Designing a minibinder against an Actinomycetospora acetyltransferase

The most distinctive residue of this site is a tryptophan, set in a loop among acidic side chains. The target is a GNAT superfamily N-acetyltransferase from Actinomycetospora, possibly one domain of it, and the binder is an 83-residue miniprotein. All structures and outcomes here are predictions from a model, with no experiment behind them.

Target sequence: MSEWTWTAEPTPVWDATKADAFSPAGPGLHGLGSPSEGDALGDAWWRIGTADGEVAGFGRLDDTWGDAEVLVAVVPAFRGHGVGSWAMNRLAEEAAARSLNYVYNVVPVNHPDREGVQAWLSSQGFDARDTGELRRRVRVTDTAVTPSSS

Starting binder: SSKYRPKTYTNTIIAKNEEDFAAKLARKGVRLNEKVGDEDREVPMDEDSKLAPAKKLGADFVTVRIKKEGLKYTVSLIAYYRQ

This is the structural model for those sequences.
């Protein structure tokens, strides 16, 4: 049973808590550039919390014309505890509720552990595309037949 | 009757300035030929930019409509499908 909470942020901003979740790699590897404290963030964001009210991480959906780029950032102290996998399933549910078809991610070629991140995404049900994009289908069709991705 | 059926995809982009907006929009595969004004209107896309969203969506063509309200940009991509 998961003890994590999932709270939508109605007015997401860059702050020290997000900076901690993105350390040490930083927000630049996720397309966020170099935000300053208090900068308004776009897209949909959720805070991942513990029962005690601590922040364990964040999830984001960046809706991109029928699919969404996903981002999961886990606070270093909470890594290795299943937060990332839990958050990814919540993001897939949020994408499905928005009638999106896929969630996706592109691991930058300069990522220091690119193969490790890609392997993790594959373990989360993402399939690689020729473009280097990894994507996961989030909607189940009404026919009970799941189309193959490709 | 109409020759095409439209489908609209709407996103909100928060951006510090036009350069920041253009960069964020480009991450979504859209580049514009004109600056965005305050009016809710169709904004011409860069010719090379039109093809990728249309191909991704299986559409015959796409247009984009943008309304800027301060730092908030409401972007509607309209995909057209031949009936």
């Amino acid at each position: 049973m998961s003890e994590w909470t999932w709270t939508a942020e109605p007015t997401p901003v860059w702050d020290a808590t997000k900076a901690d979740a993105f350390s040490p790699a930083g927000p630049g590897l996720h397309g966020l550039g170099s935000p300053s404290e208090g900068d308004a963030l776009g897209d949909a964001w959720w805070r991942i919390g513990t029962a005690d009210g601590e922040v364990a991480g964040f999830g984001r959906l960046d809706d991109t014309w029928g699919d969404a780029e996903v981002l999961v950032a886990v606070v270093p102290a909470f890594r290795g505890h299943g937060v990332g996998s839990w958050a990814m399933n919540r993001l897939a549910e949020e994408a499905a509720a928005r009638s999106l078809n896929y969630v996706y991610n592109v691991v930058p070629v300069n990522h220091p552990d690119r193969e490790g991140v890609q392997a993790w995404l594959s373990s989360q049900g993402f399939d690689a595309r020729d473009t280097g994009e990894l994507r996961r289908r989030v909607r189940v069709t009404d026919t009970a037949v799941t189309p193959s991705s490709s | 009757s109409s020759k095409y059926r439209p489908k609209t995809y709407t996103n909100t982009i928060i951006a510090k300035n036009e350069e920041d907006f253009a960069a964020k929009l480009a991450r979504k595969g859209v580049r514009l030929n004109e600056k965005v004004g305050d009016e809710d209107r169709e904004v011409p896309m860069d010719e090379d930019s039109k093809l990728a969203p249309a191909k991704k969506l299986g559409a015959d063509f796409v247009t984009v409509r943008i309304k800027k309200e301060g730092l908030k940009y409401t972007v509607s991509l309209i995909a057209y499908y031949r009936q």

The tryptophan is target W65. At the start, binder Y9, N11, K28, V30, L57, V75 and L77 lie against it, while binder K16, R27, K28 and K56 form salt bridges with the target's acidic residues. Each variant is built from and compared with the best design so far, called the reference. Replacements are always in the binder, and the residues they touch are the target's.

We begin with K16→R + L25→A. K16, in a loop, forms a salt bridge with target D39, and L25, in the first helix, grazes W65. As long as these replacements are included, the binder is expected to underperform the reference. The model cannot place it reliably. Arginine keeps the charge but changes its geometry, and alanine may leave a gap beside the helix; either could be responsible.

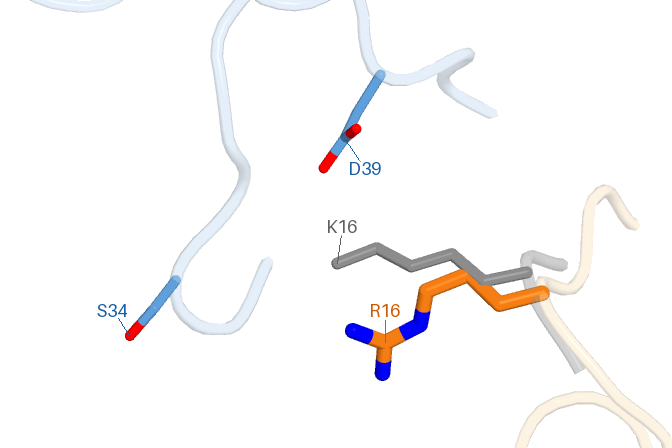
K16→R near target S34 and D39, with the old side chain gray, the new one orange and target residues blue. Dashes in these pictures mark polar contacts in a single prediction; only those that persist from model to model count as bonds in the text.

Next comes L25→Y + K56→M. L25 lightly touches W65, while K56, in the second helix, forms a salt bridge with target D67 and a hydrogen bond to the T64 backbone. From what the model says, the pair likely diminishes binding greatly. No dependable pose emerges. Methionine has roughly lysine's length but can make neither polar interaction, and tyrosine may crowd position 25.

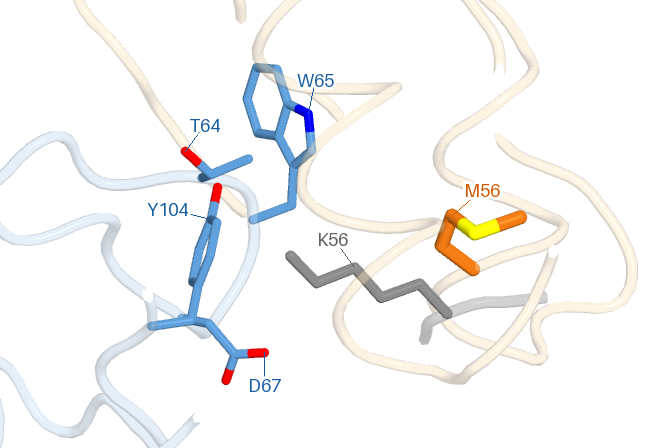
K56→M, overlaid on the earlier pose, with target T64, W65, D67 and Y104.

Consider R27→L + L77→Y. R27, in the first helix, rests on target G31 and pairs with D62 and E69, though it also sits near the like-charged R60. L77, in the third strand, lies against W65. The predicted complex bearing these replacements is much looser than with the reference, and its arrangement is uncertain. Leucine cannot pair with carboxylates, and tyrosine may be too large beside the tryptophan.

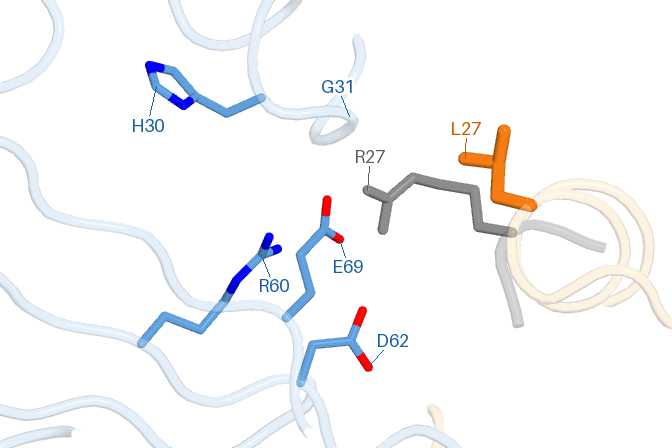
R27→L, overlaid on the earlier pose, with target H30, G31, R60, D62 and E69.

P53→L + L57→V alters the second helix, where P53 has no consistent target contact and L57 leans on W65. Against the target, this variant is predicted to perform better than the reference. Both new side chains only brush W65, so contacts explain little. Removing proline may steady the helix, but the two replacements cannot be separated. Both are carried forward.

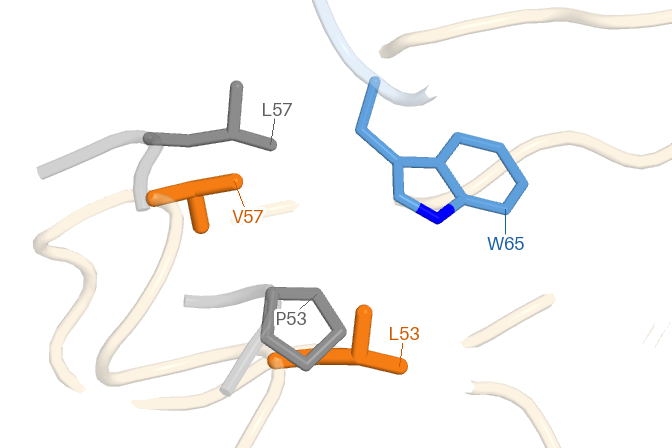
P53→L + L57→V beside target W65.

K24→R + R27→S changes the first helix. K24 has no regular partner, while R27 in the new reference contacts target G31 and E69. With these replacements included, the binder is expected to fall far short of the reference. S27 loses hold of the target, R24 skims L41, G42 and D43, and binder K28 gains a salt bridge with D43. These additions apparently cannot make up for losing the arginine at 27.

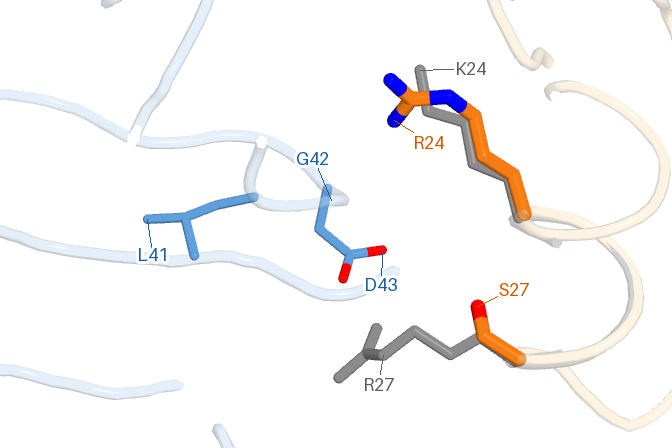
K24→R + R27→S, with the old binder overlaid on the new pose, beside target L41, G42 and D43.

In Y9→M + N11→K + V30→I, all three original residues touch W65. On the first strand, Y9 also reaches target G66 and N11 hydrogen-bonds to the D63 backbone; V30 is in a loop. The model suggests that the combination weakens binding. All three positions still meet W65, and K11 keeps the hydrogen bond while adding salt bridges with D43 and D62. However, M9 misses G66, and binder K28 loses its own bond to D63. The new lysine may compete with K28 for the same partners.

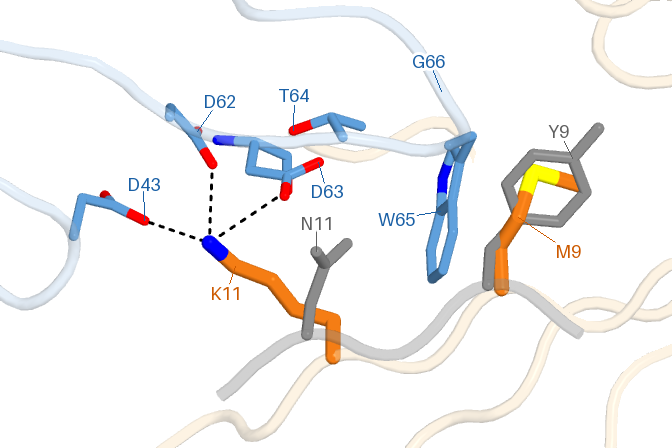
Y9→M + N11→K with target D43, D62, D63, T64, W65 and G66.

Now take N11→K + K28→H + V57→Y. N11 contacts target D63 and W65, and V57 just reaches W65. K28, in the first helix, pairs with D62, hydrogen-bonds to the D63 backbone, lies along T64 and W65, and makes a backbone hydrogen bond to W65. The modelled complex is likely far looser than with the reference, and its pose is unresolved. Histidine is shorter than lysine and mostly neutral, so it probably cannot fill that role, although the other replacements may contribute.

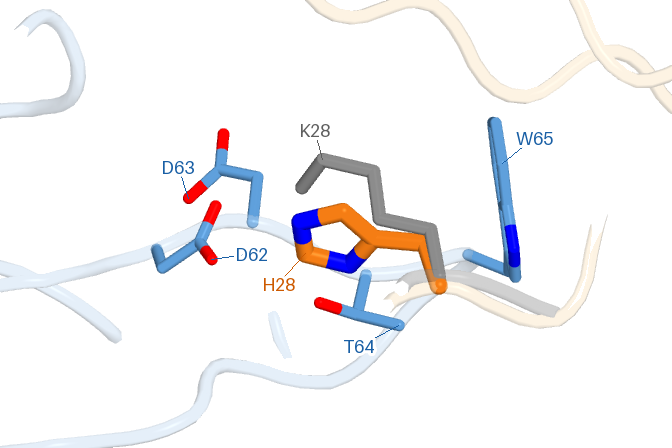
K28→H, overlaid on the earlier pose, with target D62, D63, T64 and W65.

R27→A + V30→Y replaces the arginine that meets target G31 and E69, and a valine against W65. This variant is computed to perform much worse than the reference, without a trustworthy placement. Alanine gives up the salt bridge, and tyrosine may overfill the space beside the tryptophan.

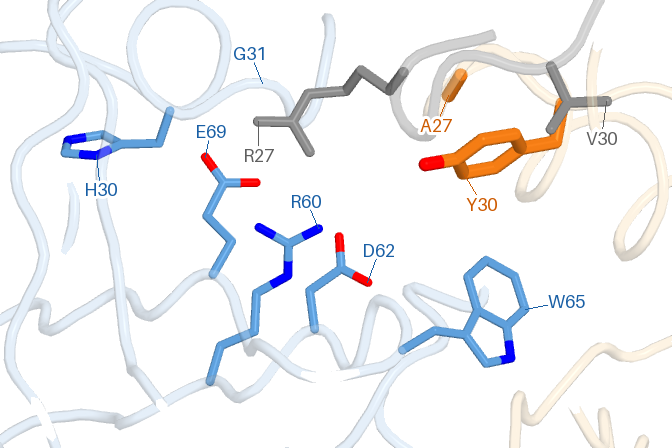
R27→A + V30→Y with target H30, G31, R60, D62, W65 and E69.

R27→E + L77→E puts acids in place of the partner of target E69 and a leucine touching W65. As long as both are present, the binder is predicted to trail the reference badly. The model settles on no pose. E27 could in principle pair with target R60, but it would face D62 and E69, while E77 would bring charge into a nonpolar contact.

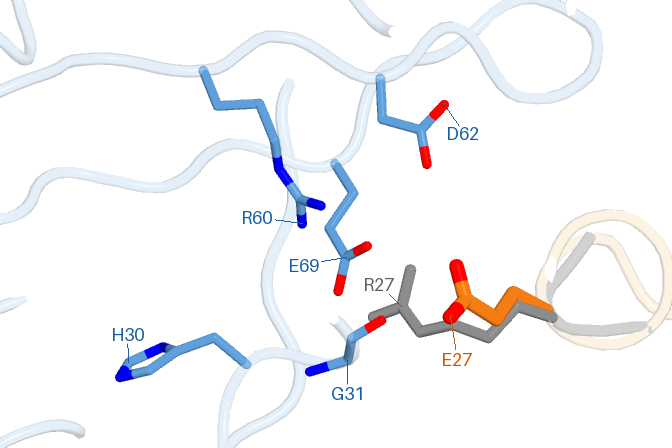
R27→E, overlaid on the earlier pose, with target H30, G31, R60, D62 and E69.

K16→D + K24→L + R27→Y replaces three basic residues: K16 pairs with target D39, R27 pairs with E69, and K24 has no stable contact. According to the model, the set likely reduces binding sharply. The binder's position is uncertain, but stripping positive charge from a face that meets an acidic surface is a plausible cause.

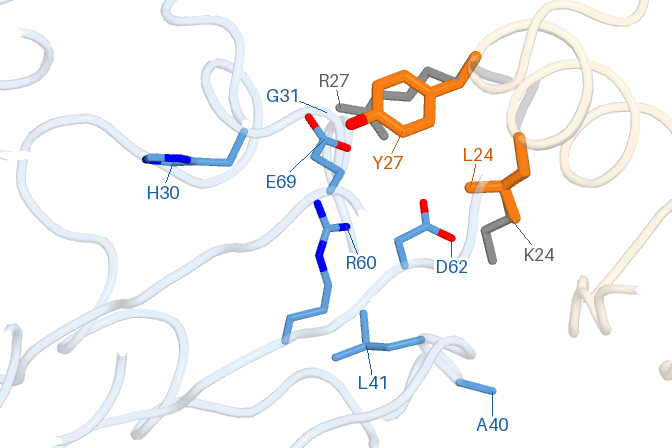
K24→L + R27→Y, overlaid on the earlier pose, with target H30, G31, A40, L41, R60, D62 and E69.

In I14→M + L71→K, the first-strand I14 rests against target A40 and G42, and the loop residue L71 makes no lasting contact. The predicted complex is tighter than with the reference. M14 keeps both contacts and adds L41, perhaps because a longer, flexible side chain follows this loop more closely. K71 stays clear of the target, though its charge could help indirectly. Both enter the reference.

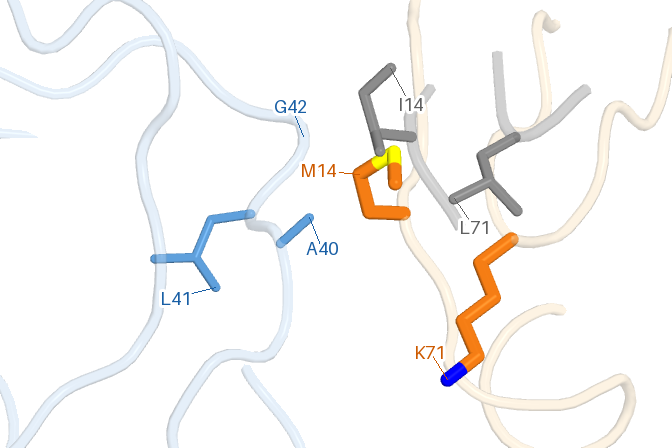
I14→M + L71→K, with target A40, L41 and G42.

N11→A + R31→F + V64→A follows. N11 hydrogen-bonds to target D63 and touches W65, whereas binder R31, in a loop, and V64, in the second strand, have no steady contact. Against the target, the variant is predicted to do far worse than the reference. No reliable pose is available to show why. The lost hydrogen bond is one candidate, and a disturbance of the binder's own fold is another.

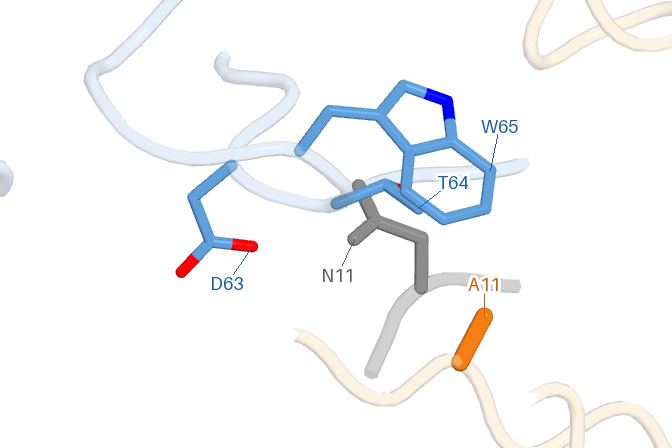
N11→A with target D63, T64 and W65.

T12→L + D20→E changes a first-strand threonine that grazes target G42 and D43, and a first-helix aspartate with no regular contact. With this pair included, the binder is expected to track the reference closely. L12 settles against G42, and E20 remains uninvolved. The closer contact brings no evident gain here, and neither replacement is kept.

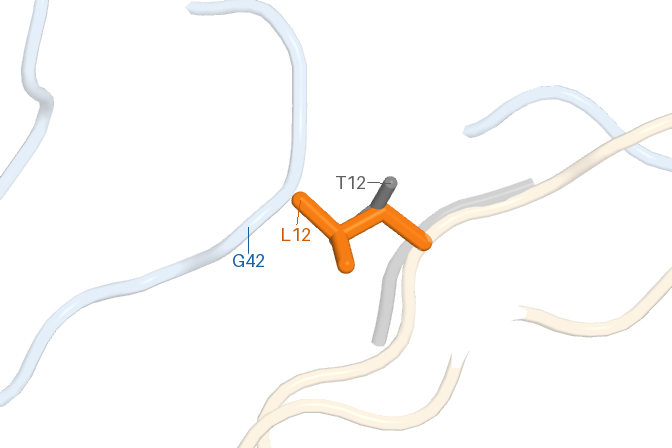
T12→L beside target G42.

K28→L + L77→I replaces the lysine that engages target D62 through W65, and a leucine against W65. From what the model says, binding likely drops steeply, and the pose becomes uncertain. Leucine offers nonpolar surface but no amine for D62 or the D63 backbone. Isoleucine's branching near the backbone may also fit poorly at 77.

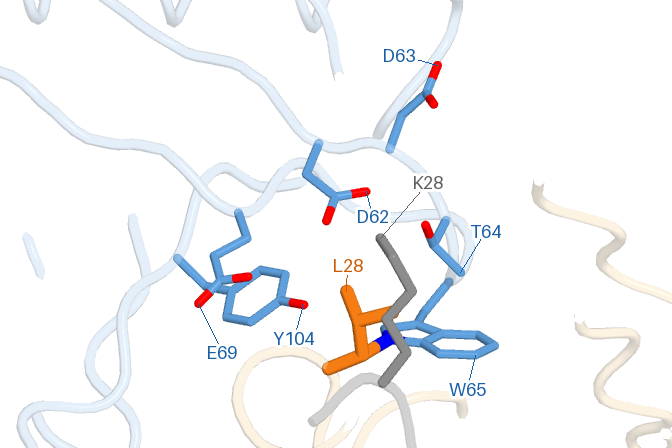
K28→L with target D62, D63, T64, W65, E69 and Y104.

Consider L53→V + K56→G + L77→Y. In the current reference all three original residues touch W65, and K56 also pairs with target D67. The modelled complex is likely much looser, with no well-defined arrangement. Glycine removes the salt bridge, and both glycine and valine tend to destabilize helices. Tyrosine at 77 may again be too bulky.

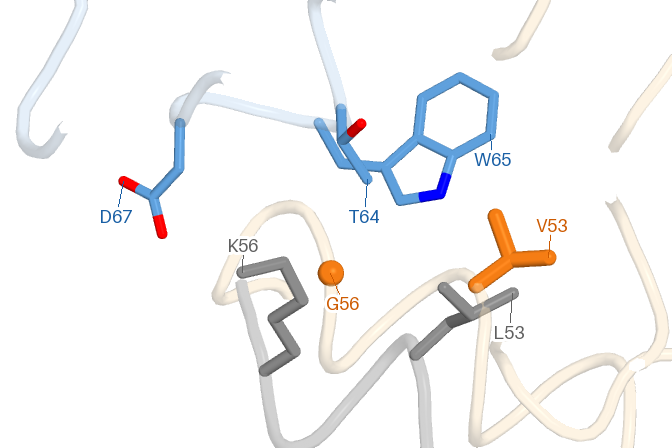
L53→V + K56→G, overlaid on the earlier pose, with target T64, W65 and D67.

A52→E + V75→L changes a second-helix alanine with no steady contact and a third-strand valine lying against W65. The variant is predicted to perform on par with the reference. E52 finds no partner, and L75 only skims W65. Binder K24 gains contact with target L32, while N11 and K28 loosen their hold on D63 and V30 leaves W65. Gains and losses may cancel, and the reference stays.

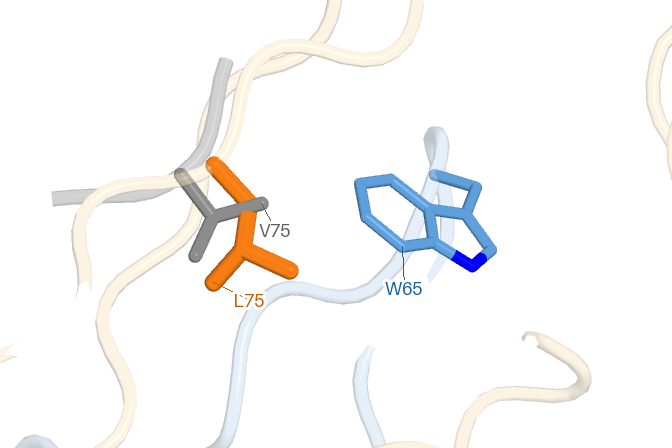
V75→L beside target W65.

In N11→A + T12→L + V36→P, N11 contacts target D63 and W65, T12 brushes G42 and D43, and the loop residue V36 has no consistent contact. As long as all three are included, the binder is expected to outbind the reference, so they are carried forward. A11 still touches W65, L12 lies against G42, and P36 stays off the interface, perhaps stiffening its loop. Binder K28 loses a hydrogen bond to T64. No replacement can take sole credit, but the N11 hydrogen bond appears dispensable, which points suspicion for the earlier N11→A variant toward R31→F or V64→A.

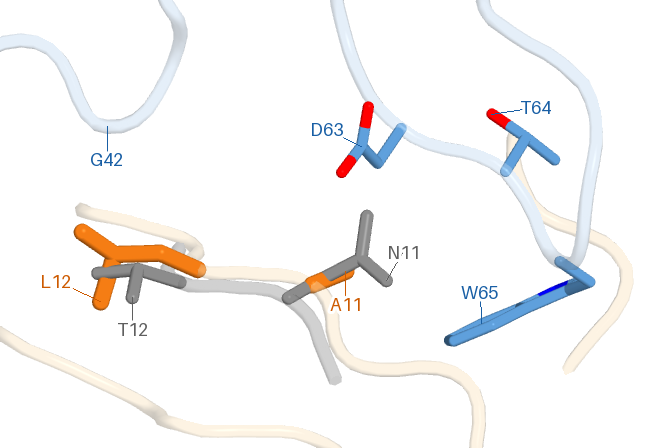
N11→A + T12→L with target G42, D63, T64 and W65.

K28→S + L77→I alters the lysine spanning target D62 through W65 and the leucine beside W65. The model indicates that this pair greatly diminishes binding, and it cannot dock the binder with confidence. Serine can hydrogen-bond, but it is uncharged and probably too short to reach lysine's partners. L77→I may share the responsibility.

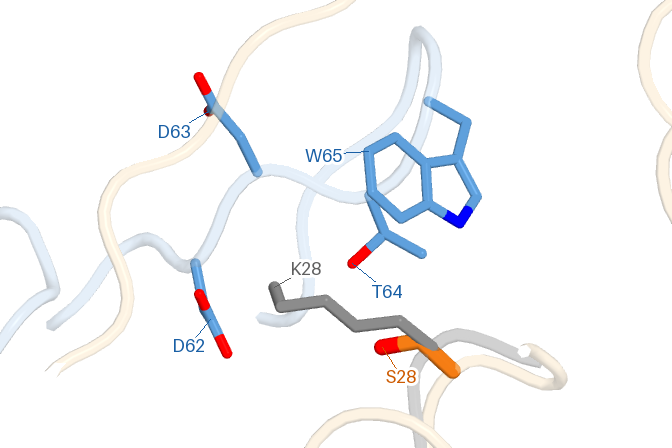
K28→S, overlaid on the earlier pose, with target D62, D63, T64 and W65.

The best design overall carries N11→A + T12→L + I14→M + V36→P + P53→L + L57→V + L71→K. Its predicted binding is far better than that of the starting binder, and its interface is modelled with confidence.

Final binder: SSKYRPKTYTALIMAKNEEDFAAKLARKGVRLNEKPGDEDREVPMDEDSKLALAKKVGADFVTVRIKKEGKKYTVSLIAYYRQ

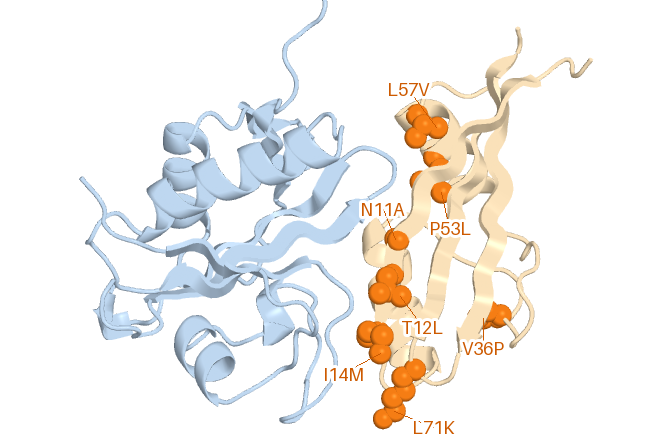
The final complex, with the target pale blue, the binder pale orange and side chains that differ from the start as orange spheres.

The predictions favor a largely nonpolar surround for target W65, supplied by binder Y9, A11, V30, V75 and L77. They also favor L12 and M14 along the target's A40 to G42 loop, and a second helix with L53 and V57.

Around these, the model favors long, positively charged side chains. Binder K28 pairs with target D62 and follows the chain to W65, R27 meets G31 and E69, and K56 pairs with D67. K16 pairs with D39 and also contacts S34, P35 and S36, while K24 rests on L32.

The predictions argue most consistently against replacing R27, K28 or K56, and also disfavor added aromatic bulk or acid beside W65 and a lysine at 11. These replacements always came with others, so individual blame is uncertain, especially at 77, which only changed together with one of those three basic residues. Extra salt bridges alone do not ensure better predicted binding; the favored designs keep the existing charged anchors and adjust the nonpolar fit around them.